Interviewer: An arginine on a helix, flanked by a phenylalanine and an isoleucine, stands out in this site on bacterial small ribosomal subunit protein uS8. Here are the sequences.

Target: MYIDLLTKIKNAQAVGKKVLKTRFSRIDKTIADILVRQEFIESTEIKGRPSKRFIFINLRGNRDIEACEFISKPSVHQYAGYKELRSVKGGHGTLIVSTPKGIMTAVEAKREKVGGELLFKIW

Starting nanobody: QVQLVESGGGLVQSGDSLRLSCTASGRISSFALMGWYRQAPGKRRELVADIFFSGSIDYADSVKGRFTISRDNTKDTVYLQMNSLKPEDTAVYYCNAWRFLGNQNYWGKGTQVTVSS

Here is the predicted structure of the unmutated complex.
Amino acid sequence: MYIDLLTKIKNAQAVGKKVLKTRFSRIDKTIADILVRQEFIESTEIKGRPSKRFIFINLRGNRDIEACEFISKPSVHQYAGYKELRSVKGGHGTLIVSTPKGIMTAVEAKREKVGGELLFKIW
Amino acid sequence: QVQLVESGGGLVQSGDSLRLSCTASGRISSFALMGWYRQAPGKRRELVADIFFSGSIDYADSVKGRFTISRDNTKDTVYLQMNSLKPEDTAVYYCNAWRFLGNQNYWGKGTQVTVSS
């Protein structure tokens, strides 16, 4: 569950860790790659045997995670069209959206003219 | 509903090369991950190569340096270039696509690759 991943990264950055090791999952790797593109972390690497893989996260991003606001939950899913993504919360922070064209920021989704499920906001 | 169609399998000799193709009925940009798996008779299906939407790639150790995964979003196709083939590579090769939302996996019907010694 990527909520745990975001919490781990935030906590590790707060105490000045340089590397975080976490169990591999497709979901966590996908979210981590977005965080790299958004510069919250530096890079990721998959290591380990095929049956027991890990993600190694280099935490030296240009931006530390200050807070996360989780929007969609397993029992409650929130969706928005691309026109509704204009400026959620006045543009502070980064909103992550799952769209038919992939997982991206709200800014990117608006550029691509796609809506989707609102996952989380991070700043 | 997504359909994945593999092609490019066949019978080759040890040391030869093959290129597998997997064409999706929809946009592959909608998938967070696409990849290749293989299953030899009597064995479990195993990962060969994954390519994430980000461009990150993960290979099974047994194929590193010999196989290359790539994708062409304009053709909605994922490729597996298989060089220096060995008899141990003999298997049915399956295309996999994974959608983040709903944790949905899609599988092709597979294409046979047979490598003779």

How should we read the results?

Designer: Structures and outcomes alike are computed, with interface scores standing in for experiments. Numbering is sequential along each chain, without an antibody scheme. Substitutions are always in the binder, and each round is compared with the baseline, the best design so far.

Interviewer: What does L33→P do in CDR1?

Designer: The modelled interface deteriorates sharply. Leucine rests against that arginine, target R26, whereas the proline variant has no reliable pose. Proline may both remove packing and strain the backbone.

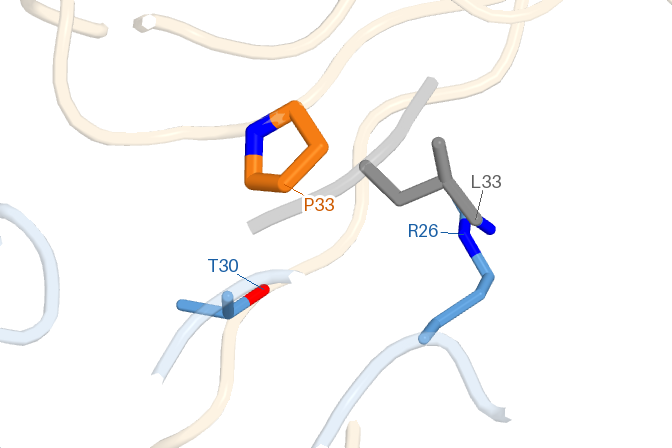
L33→P near target R26 and T30, with the old side chain gray, the new one orange and target residues blue. Each close-up shows one of several predicted models, with close polar atoms joined by dashes; some don't hold up in repeat predictions, and the text doesn't count them.

Interviewer: And F52→L + D58→E in CDR2, with F100→D in CDR3?

Designer: They are predicted to be very damaging, leaving no dependable pose. Originally, F52 lies against target F24, K29 and I46, D58 pairs with target R53, and F100 nestles among target Y2, I27, T30, I31, I103 and L119. Putting a charge in that largely hydrophobic patch is a plausible culprit, though untested alone.

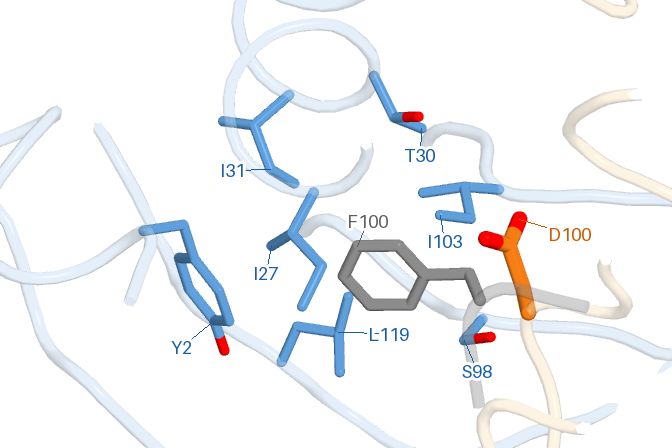
F100→D, laid onto the earlier pose, among target I27, I103 and L119.

Interviewer: What about F52→Y + S56→T, both in CDR2?

Designer: The pair is far inferior by the score. Binder S56 hydrogen-bonds to target K29, which F52 also touches. Both substitutions add bulk there, but with no trustworthy pose I cannot apportion blame.

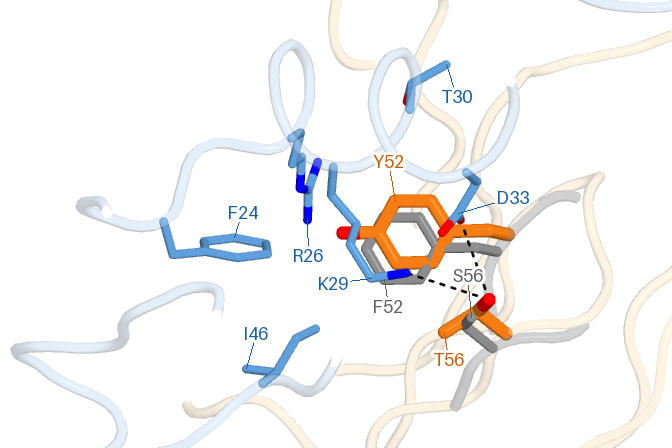
F52→Y + S56→T near target F24, K29 and D33.

Interviewer: How does S29→I + S54→V + F100→L fare, with one in each CDR?

Designer: The modelled interface deteriorates greatly, and placement becomes uncertain. Binder S29 only grazes the target's P100–G102 loop, while S54 hydrogen-bonds to target D33. Valine cannot supply that hydroxyl, and leucine may fill the F100 patch less well. Either could contribute.

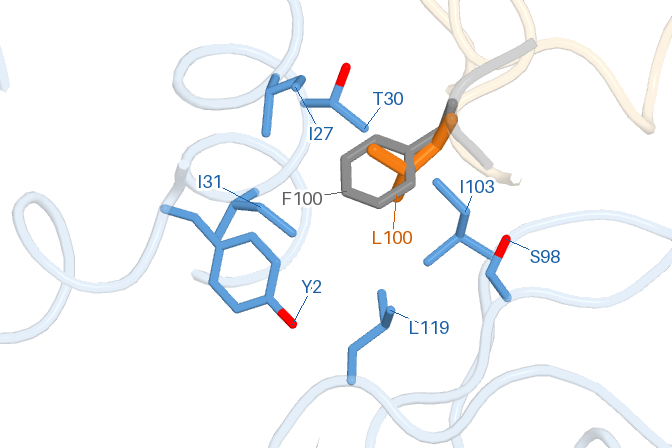
F100→L among target Y2, I27, I103 and L119.

Interviewer: What happens with D58→N alone?

Designer: It is predicted to be advantageous and becomes the baseline. Aspartate forms a salt bridge with target R53 and touches target I46; asparagine merely brushes R53, while binder F52 gains packing against target R26. The contacts don't readily explain the gain, but that salt bridge appears dispensable.

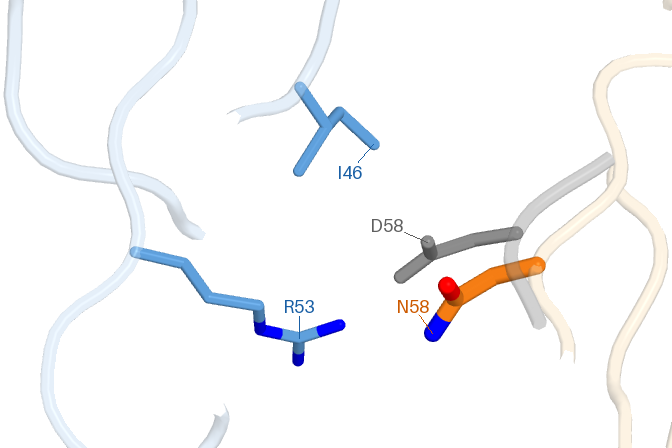
D58→N beside target I46 and R53.

Interviewer: And L33→F in CDR1?

Designer: It is inferior by the score, so we keep leucine. Both side chains lean on target R26, and binder D50 gains a salt bridge with target R53. These contacts leave the decline unexplained.

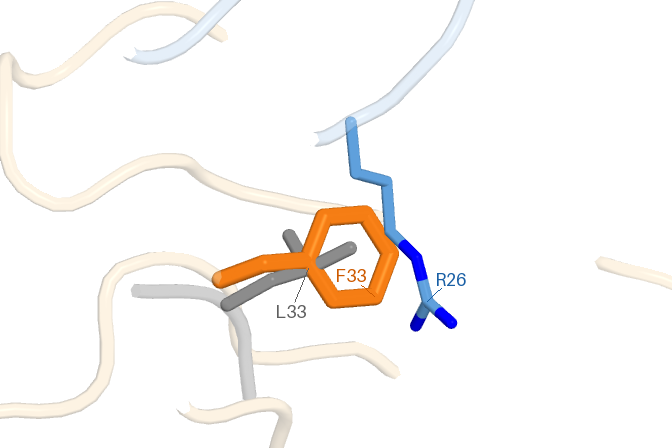
L33→F beside target R26.

Interviewer: What comes of A32→D in CDR1 plus D50→E in CDR2?

Designer: The modelled interface improves, and both are carried forward. Alanine hardly reaches target T30; aspartate sits against target T30 and G102 and hydrogen-bonds to the target's I103 backbone. Binder D50 has no stable contact, but the longer glutamate forms a salt bridge with target R53. Binder F52 and N58 also gain packing on target I46, and binder R99 bonds to the target's P100 backbone. In exchange, F52 leaves target R26, and F100 leaves target Y2 and T30. The new polar contacts probably help, but neither substitution earns sole credit.

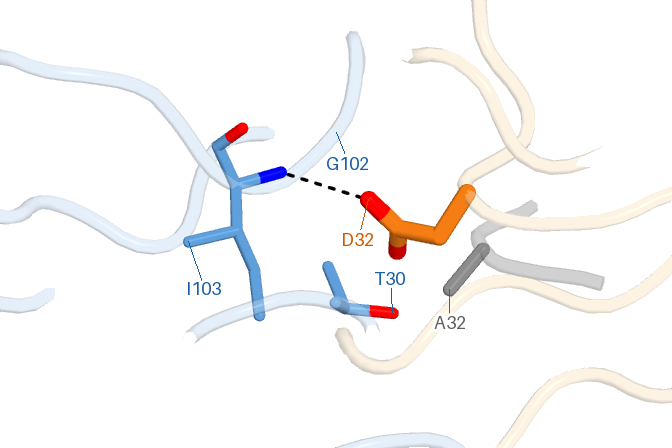
A32→D beside target T30, G102 and I103.

Interviewer: How about F52→Y with L101→I in CDR3?

Designer: That is predicted to be strongly damaging. Tyrosine keeps target F24 and K29 but loses I46. Binder L101 rests on target P100, whereas isoleucine only skims target S98 and T99. Its earlier branching may suit the loop poorly, though the effects are inseparable.

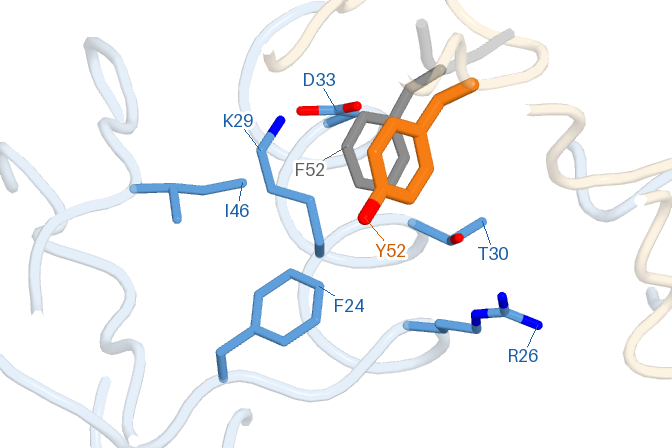
F52→Y near target F24, K29 and I46.

Interviewer: And S30→L + L33→I, both in CDR1?

Designer: By the score, the variant is far inferior. The new side chains retain their partners, target K101 and R26 respectively, but neighbouring binder D32 stops packing against target T30 and G102. The changed shapes may unsettle CDR1.

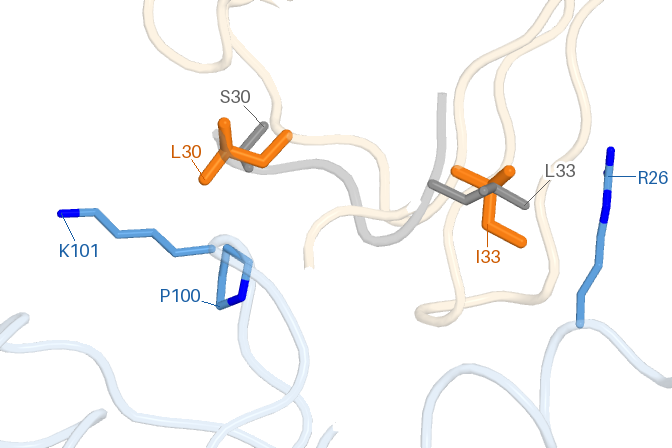
S30→L + L33→I near target R26, P100 and K101.

Interviewer: What does L33→F + F52→Y + F53→K give, across CDR1 and CDR2?

Designer: A design superior by the score, and our new baseline. Binder F33 stays on target R26, and Y52 keeps target F24 and K29 while losing I46. Binder F53 has no lasting contact, but lysine hydrogen-bonds to the target's K101 backbone and lies against G102. That is an appealing explanation, since the other substitutions appear earlier in losing designs. Still, lysine is never tested alone, and the three may cooperate.

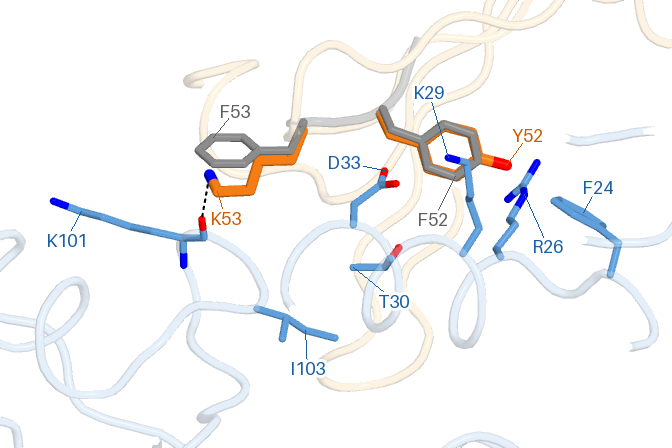
F52→Y + F53→K near target F24, K29 and K101.

Interviewer: What follows from Y52→S?

Designer: The modelled interface deteriorates markedly. Tyrosine's packing on target F24 and K29 gives way to faint contact with K29 and D33. Binder F33 takes up F24 and K29, and E50 pairs with target R26, but binder S30 and D32 lose their hydrogen bonds to the target's G102 and I103 backbone. The ring seems to help position CDR1.

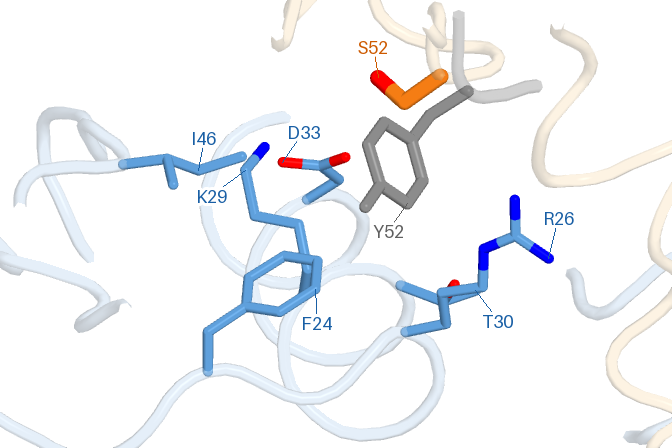
Y52→S near target F24, K29 and D33.

Interviewer: And Y52→W, with W98→F + L101→E in CDR3?

Designer: The prediction is severe damage, without a credible pose. In the baseline, binder W98 covers target R26 and I27, and L101 lies against target T99 and P100. Enlarging the ring at 52, shrinking the one at 98 and charging 101 could each disturb packing.

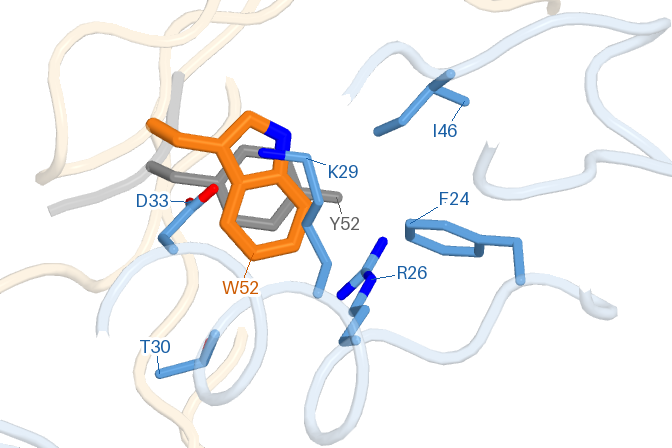
Y52→W near target F24, R26 and K29.

Interviewer: What about S56→N + W98→E, in CDR2 and CDR3?

Designer: They are far inferior by the score, and no convincing pose emerges. Glutamate could in principle pair with target R26, but it lacks tryptophan's broad surface for covering R26 and I27. Asparagine may also disrupt serine's hydrogen bond to target K29.

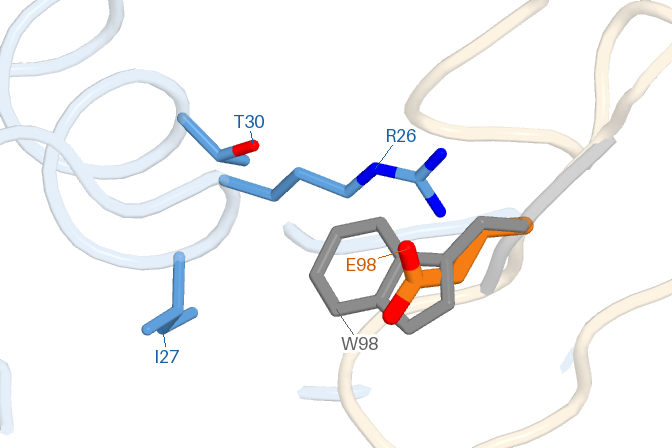
W98→E, laid onto the earlier pose, near target R26, I27 and T30.

Interviewer: How does S30→N do in CDR1?

Designer: It is predicted to be tolerated, with essentially no change, so serine stays. Both residues touch target K101 and hydrogen-bond to target G102. That bond joins backbone to backbone, which probably explains why the swap matters little.

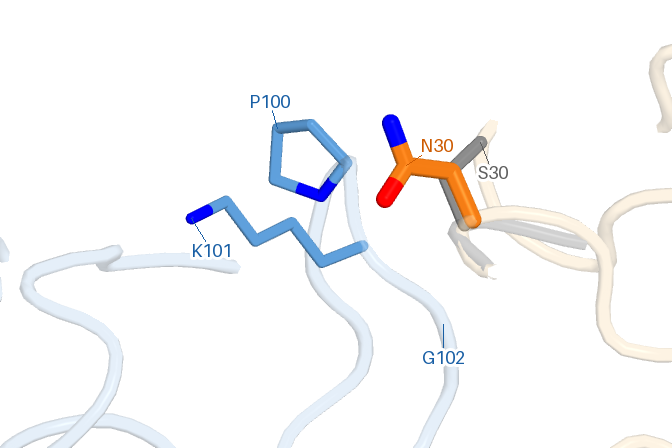
S30→N beside target P100, K101 and G102.

Interviewer: And E50→Y in CDR2?

Designer: The modelled interface deteriorates drastically, with no reliable placement. Tyrosine cannot reproduce glutamate's salt bridge to target R53. Earlier baselines manage with aspartate and no such bridge, so crowding by the ring may matter too.

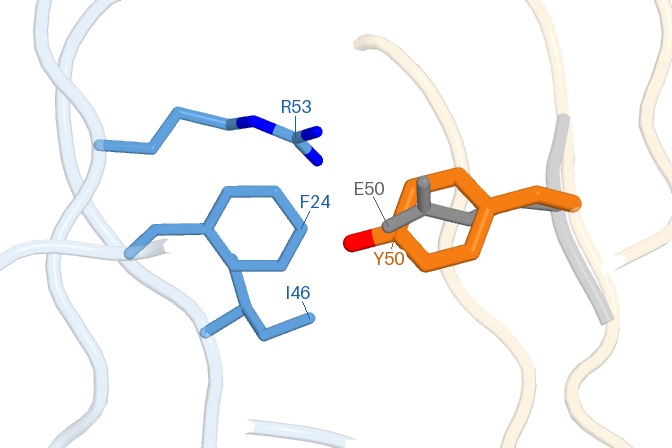
E50→Y, laid onto the earlier pose, near target F24, I46 and R53.

Interviewer: What is the outcome of Y52→Q?

Designer: It is predicted to be highly damaging. Like serine, glutamine gives up the packing on target F24 and K29 and only brushes K29 and D33, while binder F33 fills in. Binder F100 regains target T30, but D32 loses it, and S30 detaches from target K101 and G102. A longer polar side chain apparently cannot replace the ring either.

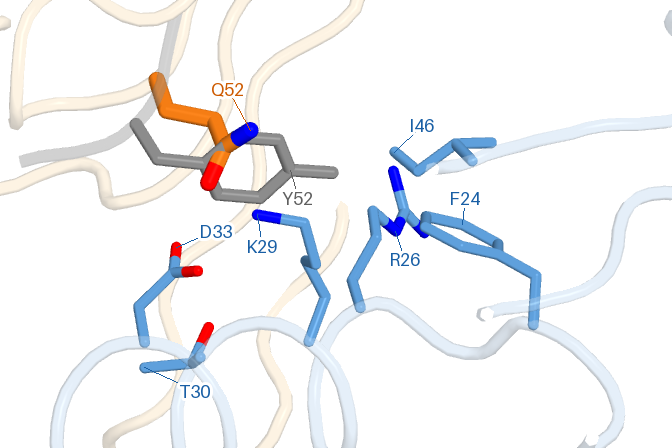
Y52→Q near target F24, K29 and D33.

Interviewer: Which design is best overall?

Designer: The one carrying A32→D + L33→F + D50→E + F52→Y + F53→K + D58→N. It is far superior to the start by the score, with a confidently predicted interface.

Its sequence: QVQLVESGGGLVQSGDSLRLSCTASGRISSFDFMGWYRQAPGKRRELVAEIYKSGSINYADSVKGRFTISRDNTKDTVYLQMNSLKPEDTAVYYCNAWRFLGNQNYWGKGTQVTVSS

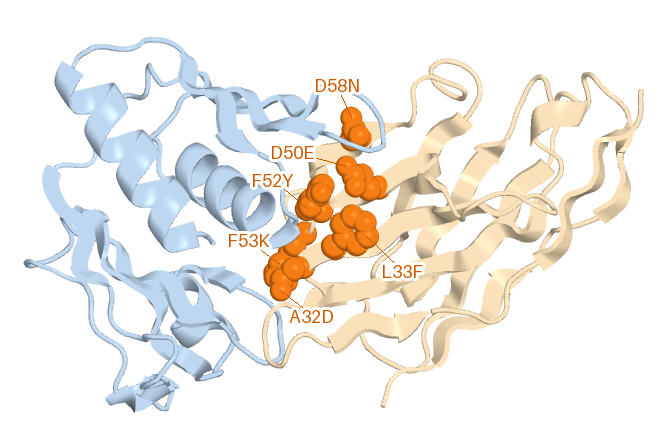
The final complex, with target pale blue, binder pale orange and side chains that differ from the start as orange spheres.

Interviewer: So what does this target want from a binder?

Designer: The predictions favor aromatic packing surrounded by well-placed polar groups. The clearest case is an aromatic residue at binder 52, against target F24 and K29. Binder F33 and W98 cover target R26, which also hydrogen-bonds to binder N96 and framework Y37, although F33 comes out ahead only in combination. Binder F100 occupies the hydrophobic patch of target I27, I103 and L119, with binder L101 against target T99 and P100.

Around these, the favored design uses binder S30, D32, K53 and R99 to hydrogen-bond to the target's backbone from P100 to I103. Binder E50 supplies the acid for target R53, N58 is neutral beside target I46, and the small hydroxyl side chains of S54 and S56 meet target D33 and K29.

The predictions argue against proline at binder 33, tyrosine at 50, and serine or glutamine at 52. Replacing binder S54, S56, W98, F100 or L101 also looks risky, though that evidence comes only from combined substitutions.